The target is a DUF3592 domain-containing protein from Coprobacillaceae.

Target sequence: MTETTGSIINIVNTGQVITLTVKYIVDHHVYSFKEEAVLKPARQLLLFKSKRKVPVLGTLRVGQEVTVYYDEKHPSTAYLKDNAR

Starting nanobody, with each chain numbered sequentially: EVQLVESGGGVVQPGGSLRLSCAASGFDWDLTFMSWVRQAPGKGPEWVSYIFVSGSLKRYADSVKGRFTISRDNSKNTLYLQMNSLRPEDTALYYCAKPPIVDDDSGSHLSSQGTLVTVSS

All structures and effects of replacements here come from computer prediction, not from measurement.

Step 1. The binder's Y50 rests against target I25. What does Y50R do?

Result: It scores below the starting design and is set aside. The variant has no reliable pose, but a charged side chain probably suits the hydrophobic I25 less well than a ring does.

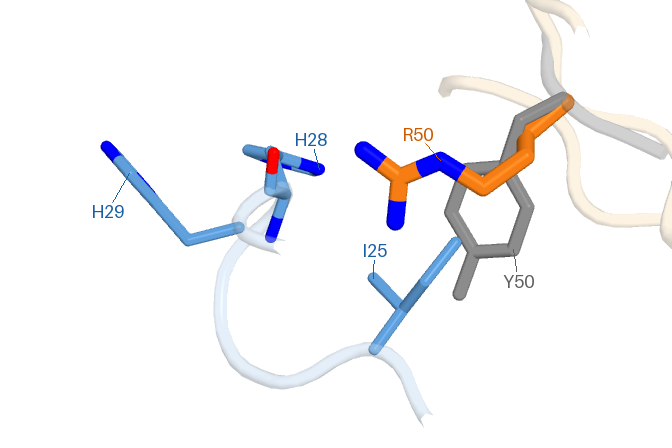
Y50R overlaid on the earlier pose, with the old side chain gray, the new one orange and target I25, H28 and H29 blue. Only one of the repeated predictions is pictured each time, with dashes for its possible hydrogen bonds; some don't hold up in repeat predictions, and the text doesn't count them.

Step 2. Binder F52 lies over target T5 and G6. How does F52M compare?

Result: It is predicted to be neutral, and F52 stays. Methionine may offer similar nonpolar bulk, though its placement is too uncertain to tell.

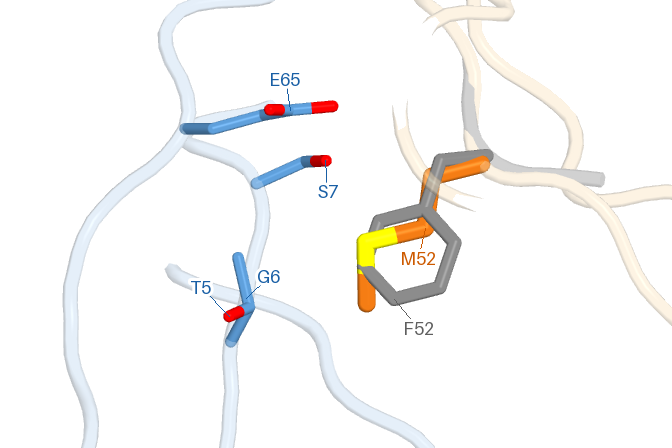
F52M near target T5, G6, S7 and E65.

Step 3. Binder V102 touches target H29 and Y31, and its backbone hydrogen-bonds to that of target V30. What follows from V102I?

Result: The variant scores about the same and is not kept. Isoleucine makes the same contacts, so its extra carbon apparently adds little.

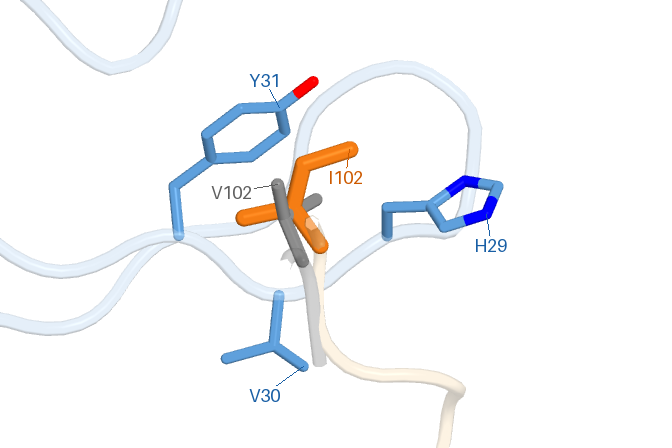
V102I beside target H29, V30 and Y31.

Step 4. Binder I101 leans on target V30. What is the effect of I101W?

Result: The variant is predicted to bind more weakly and is dropped. No dependable pose emerges, but the large ring may be hard to accommodate.

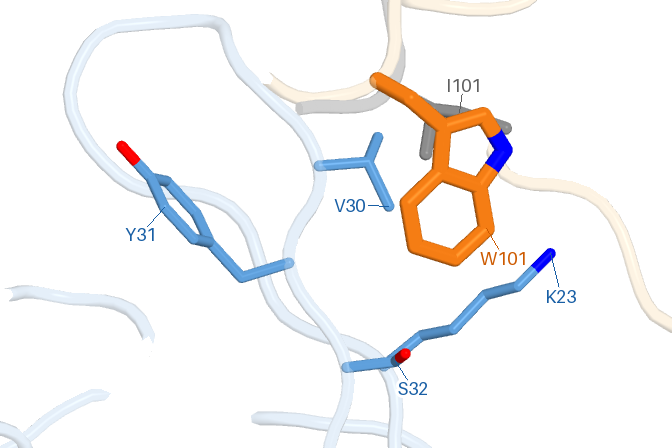
I101W with target K23, V30, Y31 and S32.

Step 5. What if the same isoleucine, against target V30, undergoes the replacement I101D?

Result: The modelled interface improves greatly, making this the best design so far. D101 still touches V30 and adds a salt bridge to target K23, the likely source of the gain, since neither isoleucine nor tryptophan can pair charges with lysine. Binder D103 also gains a hydrogen bond to target S32. Binder L57 and P99 reach target E65 and I25 respectively, while binder F33 leaves target S7.

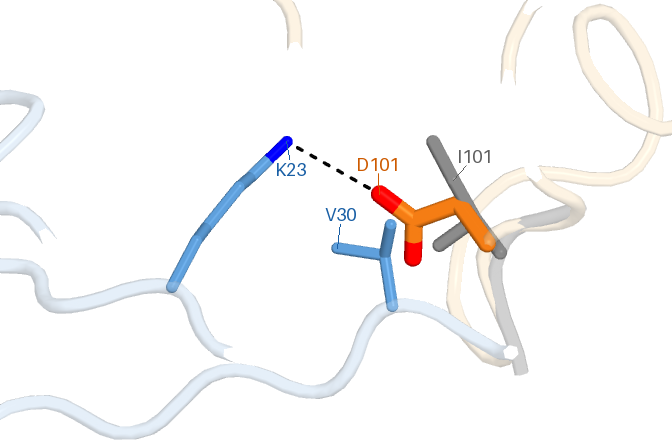
I101D beside target K23 and V30.

Step 6. Binder R59 only grazes target T5. Does R59Y matter?

Result: It is predicted to be deleterious, so R59 remains. The tyrosine finds no lasting contact, binder P99 loses target I25, and binder F33 regains target S7. These shifts do not clearly explain the decline.

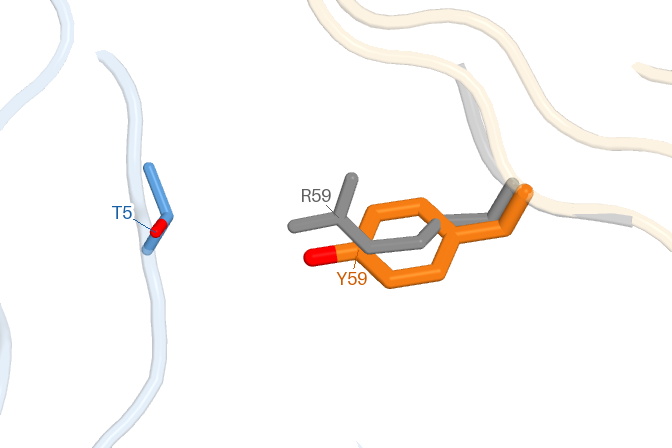
R59Y near target T5.

Step 7. Binder S56 hydrogen-bonds to target E65. How does S56R fare?

Result: The variant is predicted to bind more tightly, and S56R is carried forward with I101D. The hydrogen bond becomes a salt bridge, suggesting that a long, positive side chain complements this glutamate better than a short hydroxyl.

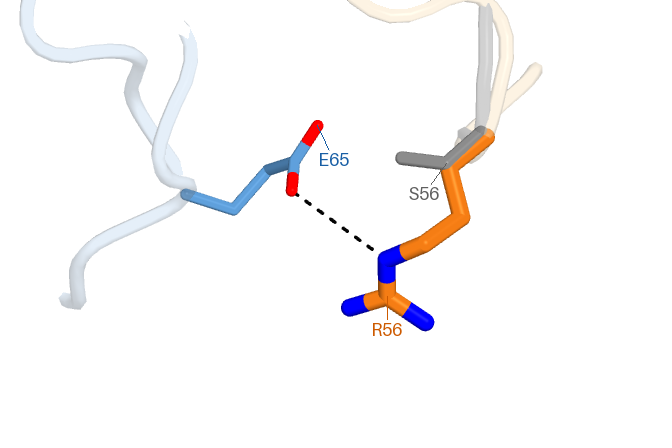
S56R beside target E65.

Step 8. Binder F33 covers target K23, Y24 and I25, while binder R56 pairs with target E65. What does F33D/R56N do?

Result: It scores far below the best design so far and is discarded. The pose is unreliable. Losing both an aromatic surface and a charge pair is a plausible cause, but their shares cannot be separated.

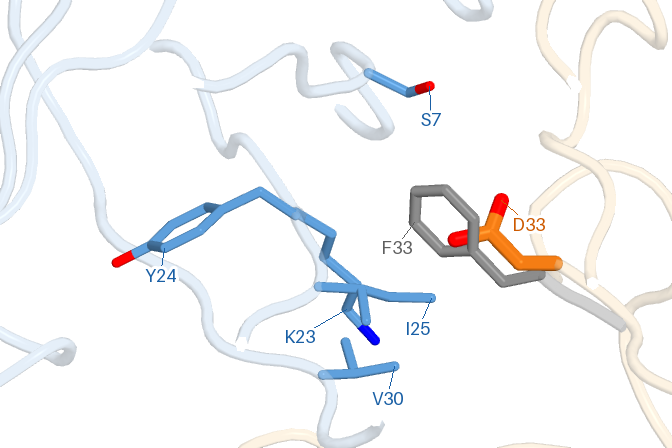
F33D overlaid on the earlier pose, with target K23, Y24 and I25.

Step 9. With binder F52 still on target T5 and G6, what comes of F52L?

Result: The modelled interface deteriorates, and F52 is retained. Leucine touches the same residues, while binder L57 loses target E65 and binder F33 gains target S7 and V30. Branched leucine may fit over the glycine less well than a flat ring or flexible methionine.

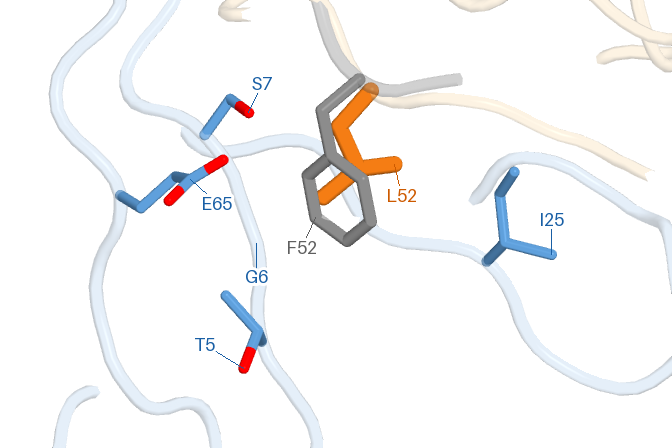
F52L near target T5, G6, I25 and E65.

Step 10. Binder P100 touches target H29 and shares a backbone hydrogen bond with target V30, and binder F52 covers target T5 and G6. What about F52H/P100S?

Result: The pair is predicted to be strongly deleterious and is rejected. No trustworthy pose is available. Both replacements add polarity where nonpolar side chains meet the target, so either could be responsible.

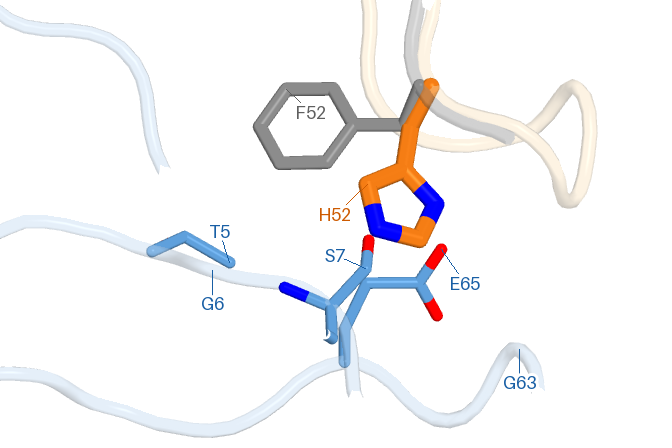
F52H overlaid on the earlier pose, with target T5, G6 and S7.

Step 11. Binder W29 has no consistent target contact, and binder L57 touches target T5 and E65. How does W29F/L57Y compare?

Result: It scores above the best design so far, and both replacements are kept. F29 makes no stable contact either, and Y57 keeps leucine's partners. Binder F33 gains target S7 and V30, and target I25 gains binder F52 while losing binder P99. The aromatic residues may settle more snugly, though neither replacement can be credited alone.

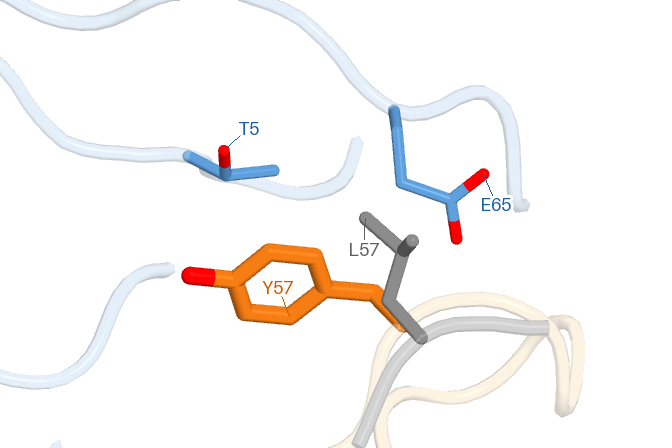
L57Y beside target T5 and E65.

Step 12. Binder D101 pairs with target K23 and touches V30, while binder V102 contacts target H29, Y31 and the V30 backbone. What follows from D101R/V102A?

Result: Predicted binding weakens, and neither is kept. R101 loses the salt bridge and merely brushes target H29 and V30. A102 keeps the backbone bond and Y31 but loses H29, and binder D103 releases target S32. Both charge reversal and reduced packing may contribute.

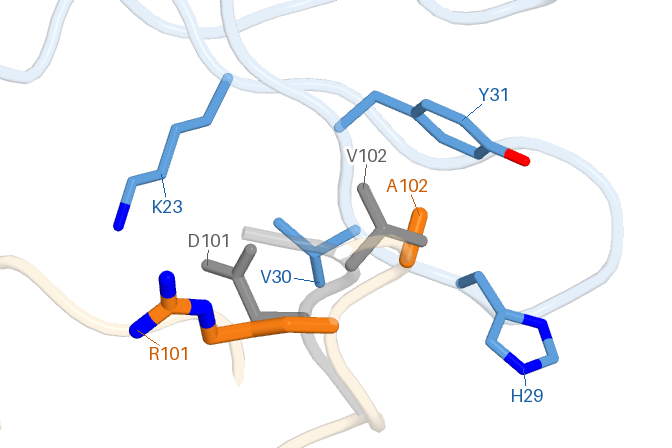
D101R/V102A with target K23, H29, V30 and Y31.

Step 13. Binder P100 sits against target H29 and bonds to the target backbone at V30. What does P100N do?

Result: The modelled interface deteriorates sharply, so proline stays. Asparagine preserves both contacts and adds a hydrogen bond to H29, while binder Y50 now touches and hydrogen-bonds to target H28. The contacts do not explain the loss. Perhaps proline's ring holds the loop in shape.

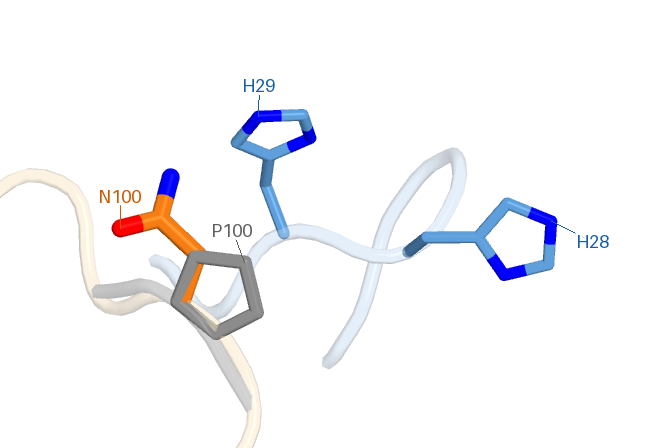
P100N near target H28 and H29.

Step 14. Binder F52 contacts target T5, G6 and I25, and binder R56 pairs with target E65. How does F52W/R56V fare?

Result: It scores below the best design so far and is dropped. W52 keeps those contacts and hydrogen-bonds to the T5 backbone, but V56 scarcely reaches E65. Binder Y50 and V53 gain target H28 and S7 respectively, and binder F33 loses target V30. The missing salt bridge may outweigh the gains, although tryptophan's bulk could also cost something.

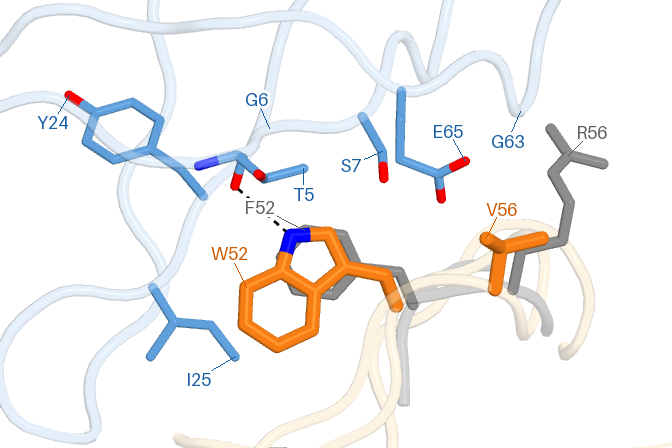
F52W/R56V with target T5, G6, I25 and E65.

Step 15. Returning to binder P100, against target H29 and V30, what is the effect of P100A?

Result: It is predicted to be deleterious and is not adopted. Alanine retains the packing and backbone bond, and binder Y50 again engages target H28. This is consistent with proline's rigidity being what matters.

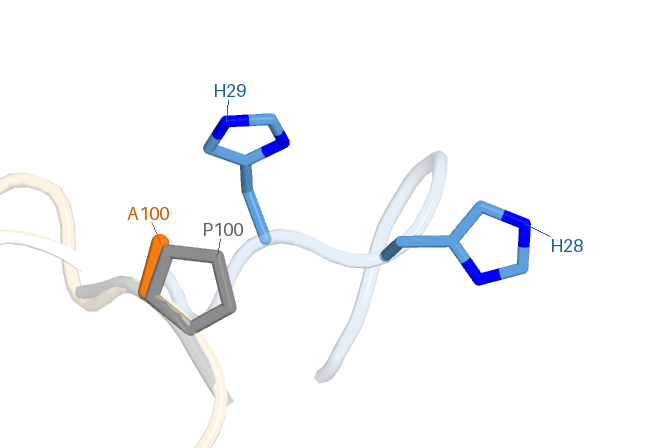
P100A near target H28 and H29.

Step 16. How does P100S alone affect that same site, at target H29 and V30?

Result: The variant is predicted to bind far more weakly, and P100 remains. Serine keeps the backbone bond but trades packing on H29 for a hydrogen bond, and binder Y50 gains target H28. Serine and asparagine both fare worse than alanine, suggesting that polarity adds a penalty beyond flexibility.

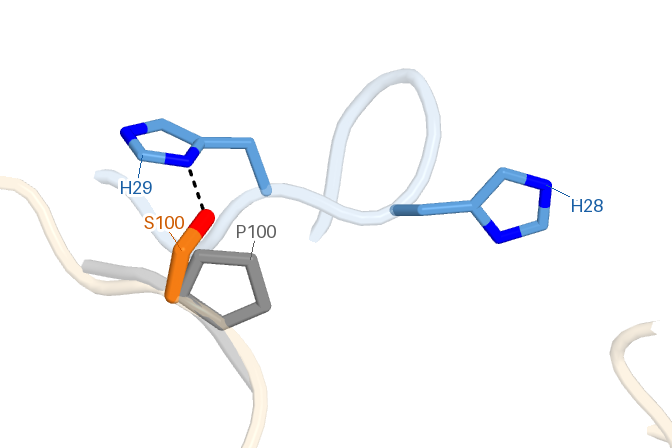
P100S near target H28 and H29.

Step 17. Target E65 takes a hydrogen bond from binder S54 and a salt bridge from binder R56. What happens with S54E/R56S?

Result: The modelled interface is about as good as before, and the pair is not kept. E54 forms a salt bridge with target R61 and touches target G63. S56 hydrogen-bonds to E65, and binder Y57 swaps its packing there for a backbone hydrogen bond. One salt bridge may compensate for the other.

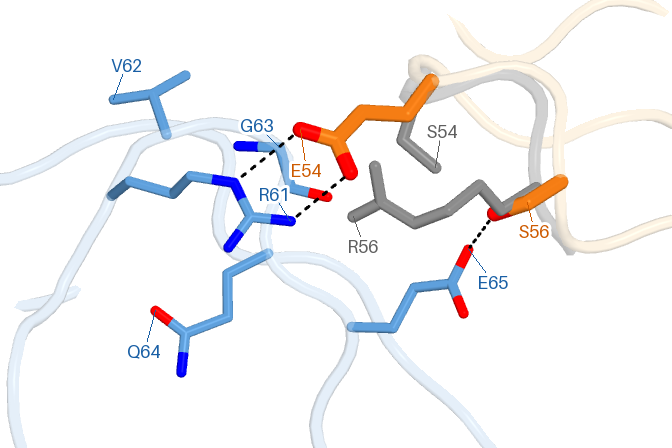
S54E/R56S with target R61, G63 and E65.

Step 18. Binder F52 lies on target T5, G6 and I25, and binder S54 hydrogen-bonds to target E65. What does F52L/S54A do?

Result: It is predicted to be neutral, leaving the best design so far unchanged. L52 loses I25, A54 simply rests against E65, and binder Y57 again exchanges E65 packing for a backbone hydrogen bond. Since F52L alone scores lower in step 9, either S54A or the intervening W29F/L57Y may offset its cost.

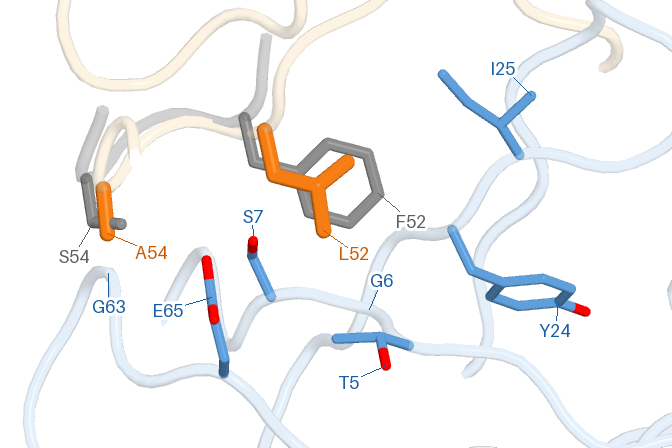
F52L/S54A with target T5, G6, I25 and E65.

Step 19. Binder F33 spans target S7, K23, Y24, I25 and V30. How does F33E compare?

Result: It scores far below the best design so far and is rejected. The pose is uncertain, but burying a charge against this largely nonpolar patch probably costs more than the nearby K23 can repay.

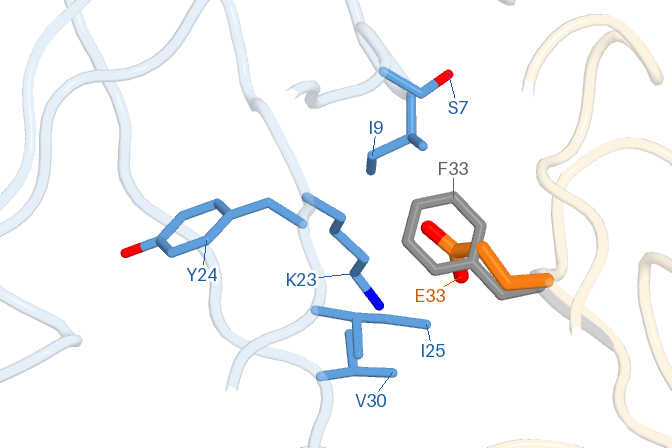
F33E overlaid on the earlier pose, with target S7, K23, Y24, I25 and V30.

The best design overall carries W29F/S56R/L57Y/I101D, scores far above the start and has a confidently predicted interface: EVQLVESGGGVVQPGGSLRLSCAASGFDFDLTFMSWVRQAPGKGPEWVSYIFVSGRYKRYADSVKGRFTISRDNSKNTLYLQMNSLRPEDTALYYCAKPPDVDDDSGSHLSSQGTLVTVSS

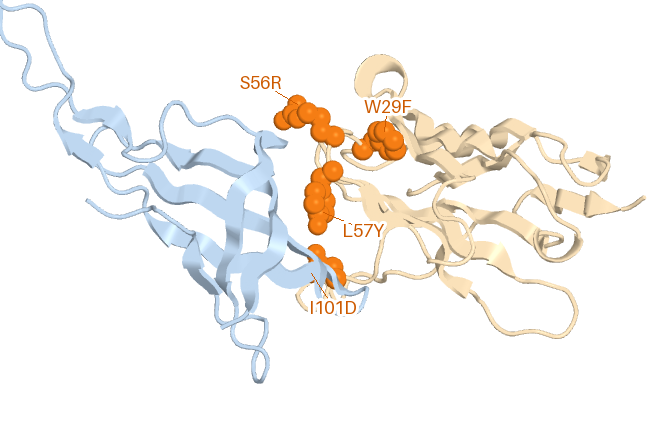
The final complex, with the target pale blue, the binder pale orange and side chains that differ from the start as orange spheres.

Against this target, the predictions favor aromatic packing on the strands, flanked by matched charges. Binder F33, Y50 and F52 gather around target I25, and binder Y57, favored together with F29, covers target T5 and E65. An aspartate at binder position 101 suits target K23, and an arginine at binder position 56 suits target E65. Binder positions 100 and 102 pair with the backbone of target V30, preferring proline at the first and accepting valine or isoleucine at the second.

The predictions argue against acids at binder position 33, arginine at 50, tyrosine at 59, and bulky or positive residues at 101. Position 52 tolerates some nonpolar substitutes, depending on context. They also argue against giving up P100, even for a replacement that makes extra hydrogen bonds.